The starting design was a nanobody modelled against a largely helical, hydrophobic face of the C-terminal domain of maize glutathione S-transferase 1.

Target sequence: NLEEAAMVDVWIEVEANQYTAALNPILFQVLISPMLGGTTDQKVVDENLEKLKKVLEVYEARLTKCKYLAGDFLSLADLNHVSVTLCLFATPYASVLDAYPHVKAWWSGLMERPSVQKVAALMKPSA

Starting nanobody: QVQLQESGGGLVQAGGSLRLSCAASGQTGSIIVMGWFRQAPGKEREFVALILRLIDKTYYADSVQGRFTISRDNAETTVYLQMNSLKPEDTAVYYCAALVRIGYRDGKYITYWGQGTQVTVSS

All structures were computed, and the effect of each swap was inferred from the predicted interface rather than measured. Residues are numbered sequentially along each chain, not by an antibody scheme.

All three binder loops and framework residues Phe37 and Phe47 gathered around the target's helical stretch from Leu27 to Leu36. In CDR2, Leu54 and Ile55 together covered a second target patch, including Ser83, Leu86, Cys87 and Met123, while CDR3 reached target Ala90 and Pro125. This design was the first baseline, and swaps were carried forward only when they strengthened predicted binding.

Round 1 tested I32V+L52D. Binder Ile32, in CDR1, lay against target Leu31 and Ala90, and Leu52, in CDR2, against target Leu27 and Ile32. Predicted binding was far weaker. The nanobody could not be placed reliably, so no new contacts could be read. A carboxylate among hydrophobic side chains was the likelier cause, although the swaps were not separated.

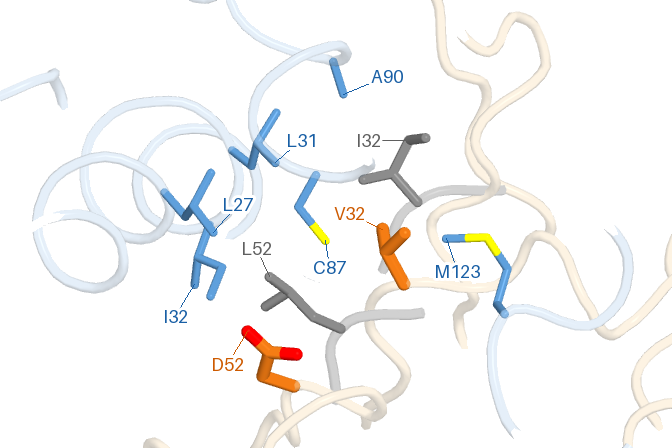
I32V+L52D near target Leu27, Leu31, Ile32 and Ala90, with old side chains gray, new ones orange and target residues blue. The close-ups each come from a single predicted structure, whose polar contacts are dashed; the discussion ignores those that don't recur across predictions.

Round 2 made S30W+V33L in CDR1, where Ser30 grazed target Lys124 and Pro125, and Val33 rested on target Ile32 and Met35. The pair greatly weakened predicted binding. Trp30 reached target Phe89, Ala90, Met123 and Lys124, Leu33 added target Leu31, and binder Ile31 gained a backbone hydrogen bond with target Met123. These gains did not explain the result; either larger side chain may have strained the fit.

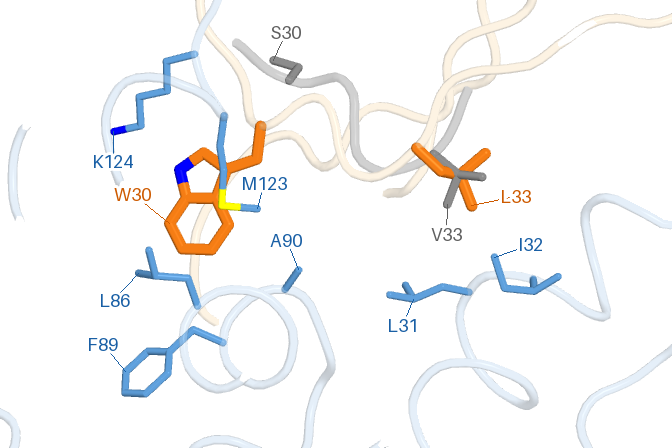
S30W+V33L with target Leu31, Ile32, Phe89, Ala90, Met123 and Lys124.

Round 3 introduced R105G at a CDR3 arginine that only brushed target Ala94. Predicted binding was stronger, and this design became the baseline. Gly105 made just faint contact with target Thr91 and Pro92, so the benefit may have come from freeing the loop's backbone or shedding a long, charged side chain that contributed little.

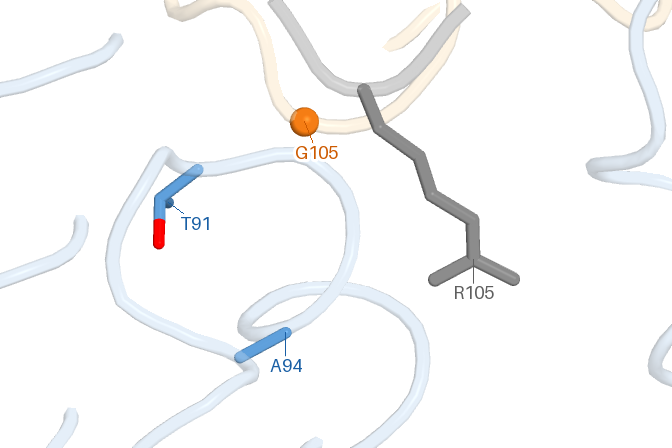
R105G beside target Thr91 and Ala94.

In round 4, Y104I replaced the neighbouring CDR3 tyrosine, which leaned on target Pro125. Predicted binding was about the same. Ile104 kept no lasting contact with the target, suggesting that the ring's packing against proline had been worth little.

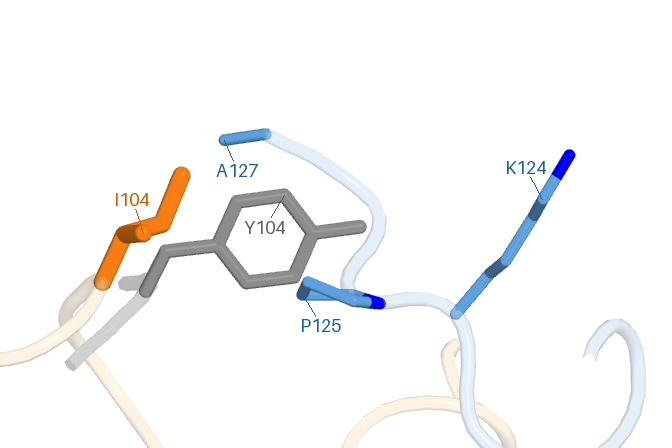
Y104I near target Lys124, Pro125 and Ala127.

Round 5 combined I31L+L52R. Binder Ile31, in CDR1, scarcely met target Met123, whereas Leu52 sat against target Leu27, Leu31 and Ile32. Much weaker predicted binding followed, and no dependable binding arrangement emerged. Both charges had now fared badly at position 52, which pointed to a need for a nonpolar residue there, though each had come with a second swap.

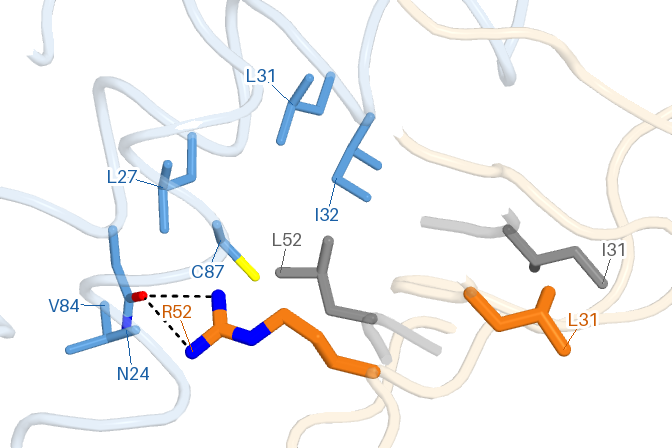
I31L+L52R with target Asn24, Leu27, Leu31 and Ile32.

Round 6 altered CDR3 with L99F+Y109N. Leu99 touched target Leu31 and Met35, while Tyr109 covered target Val30 and Leu31 and hydrogen-bonded to the backbone of target Ala90. Predicted binding weakened sharply. Phe99 retained only Met35, and Asn109 had no stable partner on the target. Asparagine was probably too short and polar to replace tyrosine, but both swaps withdrew packing from target Leu31 and may have shared the cost.

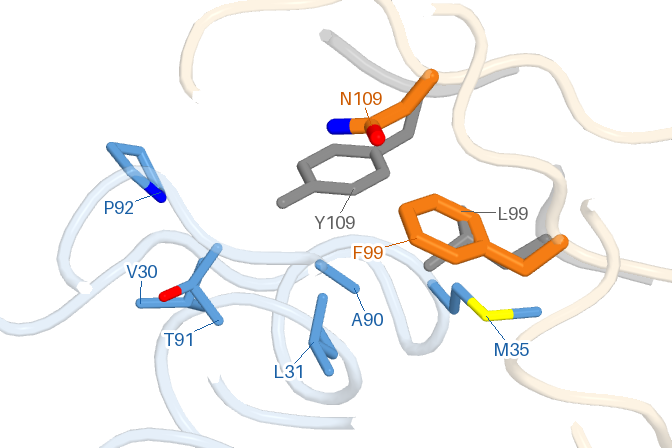
L99F+Y109N around target Val30, Leu31, Met35 and Ala90.

Round 7 placed G29D in CDR1, at a glycine that skimmed target residues Leu122 to Pro125. This left predicted binding essentially unchanged. Asp29 lay against target Leu122 and Lys124 and formed a backbone-to-backbone hydrogen bond with the latter. The cost of drawing a charge partly out of water may have offset the closer contact.

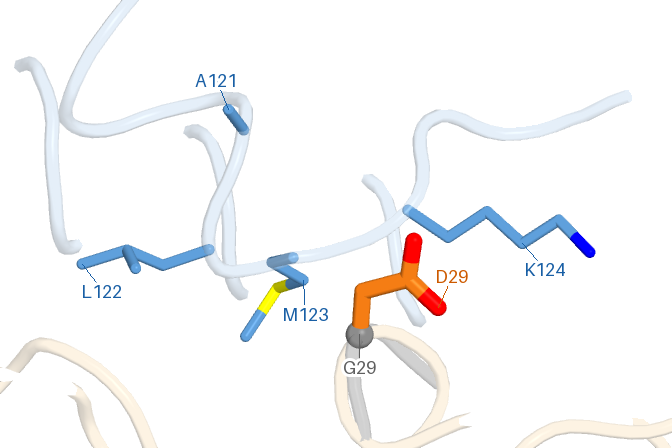
G29D alongside target Ala121, Leu122, Met123 and Lys124.

In round 8, A97L enlarged a residue at the base of CDR3 that had been in marginal contact with target Met35. Predicted binding was weaker. Leu97 now pressed on Met35, but binder Phe37 lost its contact with that methionine. The leucine apparently displaced an existing, better-suited partner.

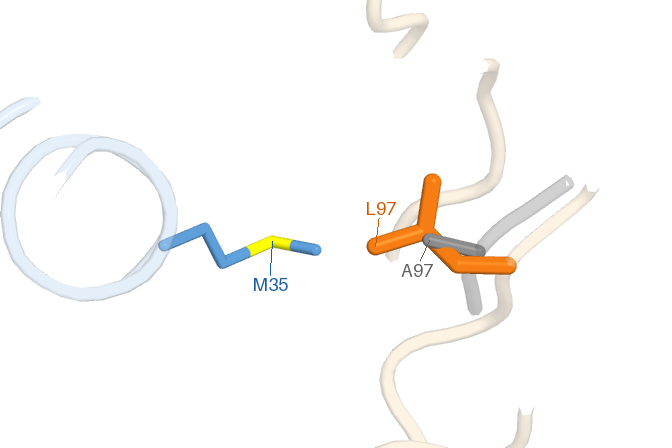
A97L next to target Met35.

Round 9 tested V33S alone, at the CDR1 valine resting on target Ile32 and Met35. The result was far weaker predicted binding. Ser33 hydrogen-bonded to the backbone of target Leu31 but gave up both packing contacts. A small polar group seemingly could not repay the loss of valine's hydrophobic fit.

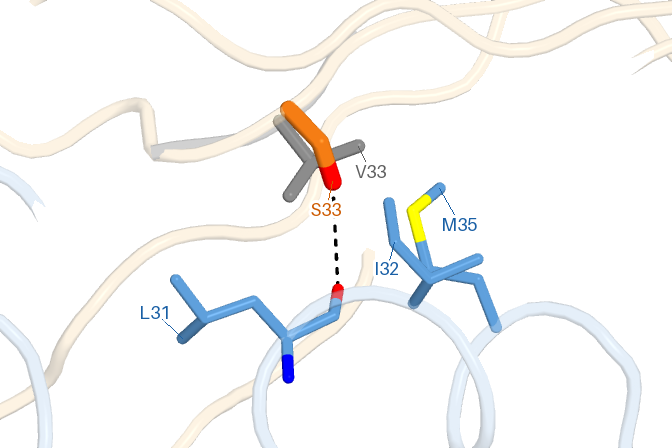
V33S facing target Leu31, Ile32 and Met35.

Round 10 paired S30G+K57N. Ser30, in CDR1, lightly touched target Lys124, Pro125 and Ser126, and Lys57, in CDR2, lay against target Asn24. Predicted binding grew stronger, and both swaps joined R105G in the baseline. Asn57 hydrogen-bonded to target Asn24, Gly30 stayed loosely beside target Lys124 and Pro125, and binder Arg53 gained packing on target Leu122. Two amides pair readily, and glycine may have let CDR1 settle more comfortably, but neither swap could be credited alone.

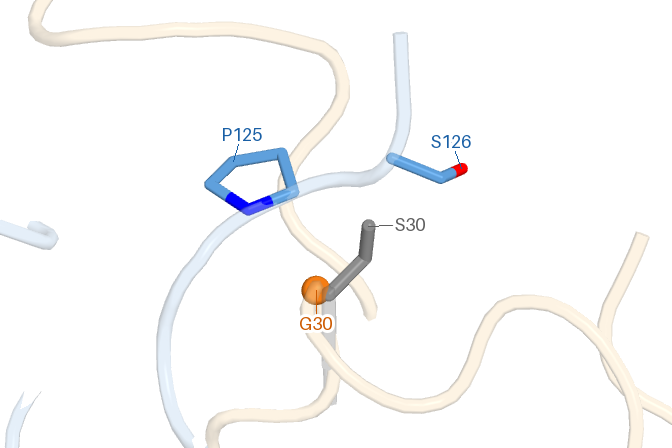
S30G near target Pro125 and Ser126.

Round 11 made Y59D in CDR2, where the tyrosine ring met target Phe28 and Ile32. Binding was predicted to be much weaker. Asp59 only grazed target Phe28 and Leu36, and binder Leu50, Leu52 and Tyr109 each lost some packing on the same helical stretch. Replacing a broad aromatic surface with a short, charged group probably loosened the whole patch.

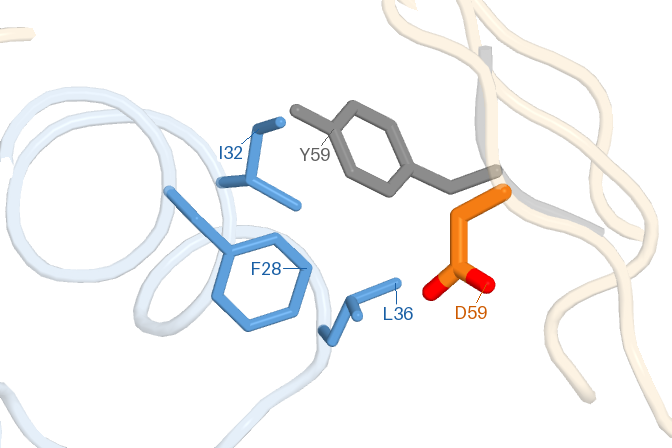
Y59D with target Phe28, Ile32 and Leu36.

Round 12 tested I32R+G105D. Binder Ile32 contacted target Leu31, Ala90 and Met123, while Gly105 skimmed target Thr91 and Pro92. Together the swaps weakened predicted binding. Arg32 kept Ala90 and Met123 and hydrogen-bonded to the latter's backbone, but lost Leu31; Asp105 held no persistent contact. Binder Arg101 lost its own bond to target Met123 and its packing on target Ala90 and Pro125. The two arginines may have competed for one site, though Asp105 could also have contributed.

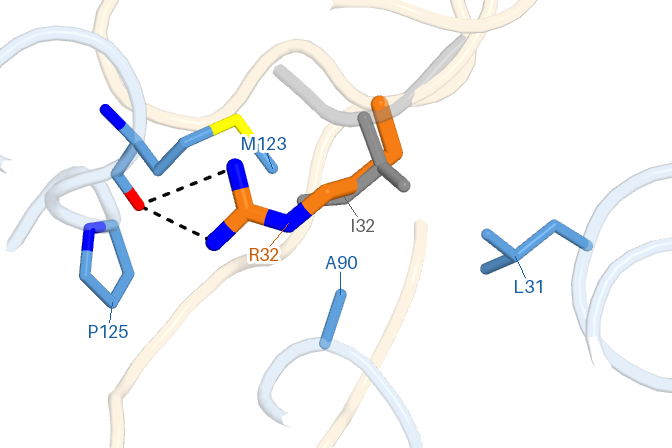
I32R among target Leu31, Ala90, Met123 and Pro125.

In round 13, I55W replaced the CDR2 isoleucine seated on target Ser83, Val84 and Cys87. Predicted binding became far weaker. Trp55 left Cys87 and spread to target Thr20, Asn24 and Leu27, while binder Leu52 lost target Leu27 and Leu31. As in round 8, the larger side chain appeared to win its contacts at a neighbour's expense.

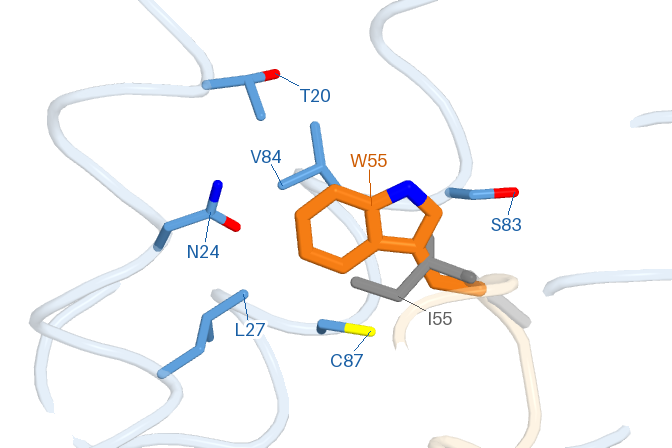
I55W with target Thr20, Asn24, Leu27, Ser83, Val84 and Cys87.

Round 14 introduced Y104R at the CDR3 tyrosine that still leaned on target Pro125. There was no appreciable change in predicted binding. Arg104 did not engage the target consistently, and its charge was presumably tolerated because it could remain in water.

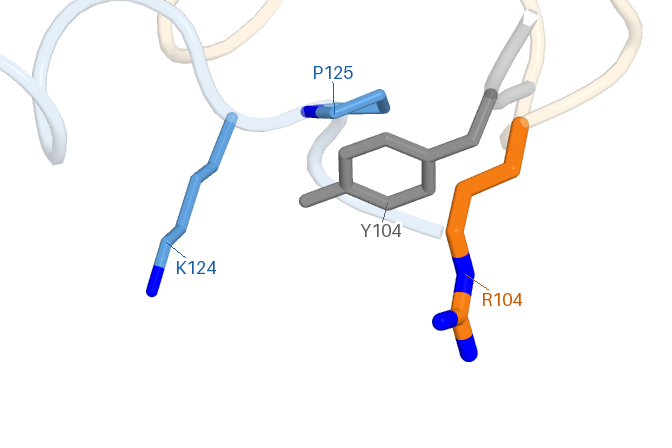
Y104R near target Lys124 and Pro125.

Round 15 tried Y104H, putting a smaller, more polar ring in place of the one on target Pro125. Predicted binding held about level. His104 also lacked a lasting contact, and similar results from three dissimilar replacements suggested that this position was peripheral.

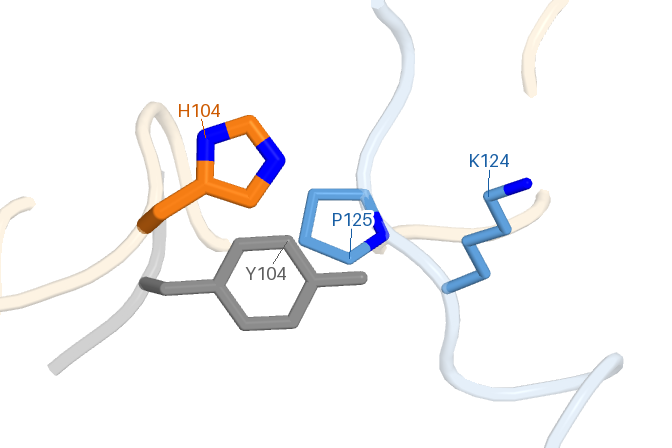
Y104H near target Lys124 and Pro125.

Round 16 combined G29P+D106S. In this baseline, Gly29 of CDR1 shared a backbone hydrogen bond with target Lys124, and Asp106 of CDR3 brushed target Pro92. Predicted binding stayed much the same. Pro29 lost the bond and lay loosely along the target's C-terminal end, Ser106 had no steady partner, and binder Gln27 left target Ser126. These edge contacts probably mattered little, unless the two swaps offset each other.

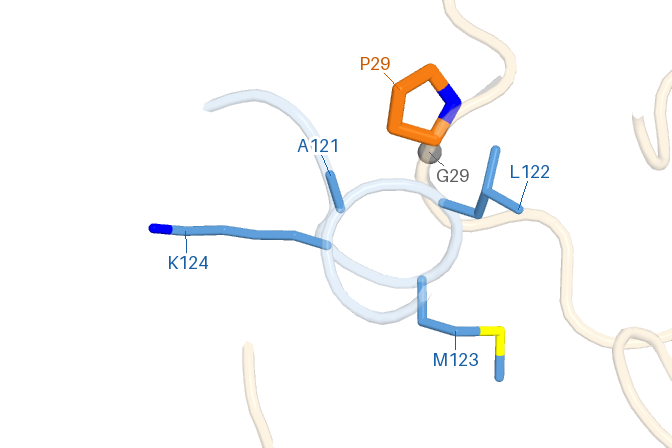
G29P alongside target Ala121, Leu122, Met123 and Lys124.

The best design overall carried S30G+K57N+R105G. Its interface was modelled with confidence, and its predicted binding was far stronger than that of the starting nanobody.

Final nanobody: QVQLQESGGGLVQAGGSLRLSCAASGQTGGIIVMGWFRQAPGKEREFVALILRLIDNTYYADSVQGRFTISRDNAETTVYLQMNSLKPEDTAVYYCAALVRIGYGDGKYITYWGQGTQVTVSS

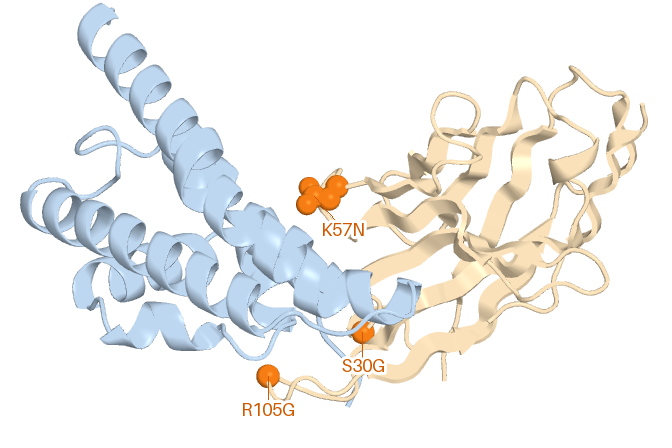
The final complex, with the target pale blue, the binder pale orange and the positions changed by S30G+K57N+R105G as orange spheres.

The predictions favored a binder that covered the target's Leu27 to Leu36 stretch with closely fitted nonpolar side chains. Single swaps gave the clearest support for a compact hydrophobic residue at binder position 33 and an aromatic one at 59, and for isoleucine over a bulky ring at 55 on the adjoining patch. Paired swaps suggested keeping binder Ile32, Leu52 and Leu99 aliphatic and Tyr109 aromatic. Binder Phe37, Phe47, Leu50, Arg53, Leu54 and Arg101 also lined the interface but were never varied.

The predicted gains came at the rim, from glycine at binder position 105 and from glycine at 30 together with an asparagine at 57 that hydrogen-bonded to target Asn24. Binder positions 29 and 104 accepted varied side chains without benefit. The predictions disfavored charged or small polar residues in the hydrophobic centre, as well as added bulk such as binder Trp55 or Leu97, whose new contacts came with the loss of established ones.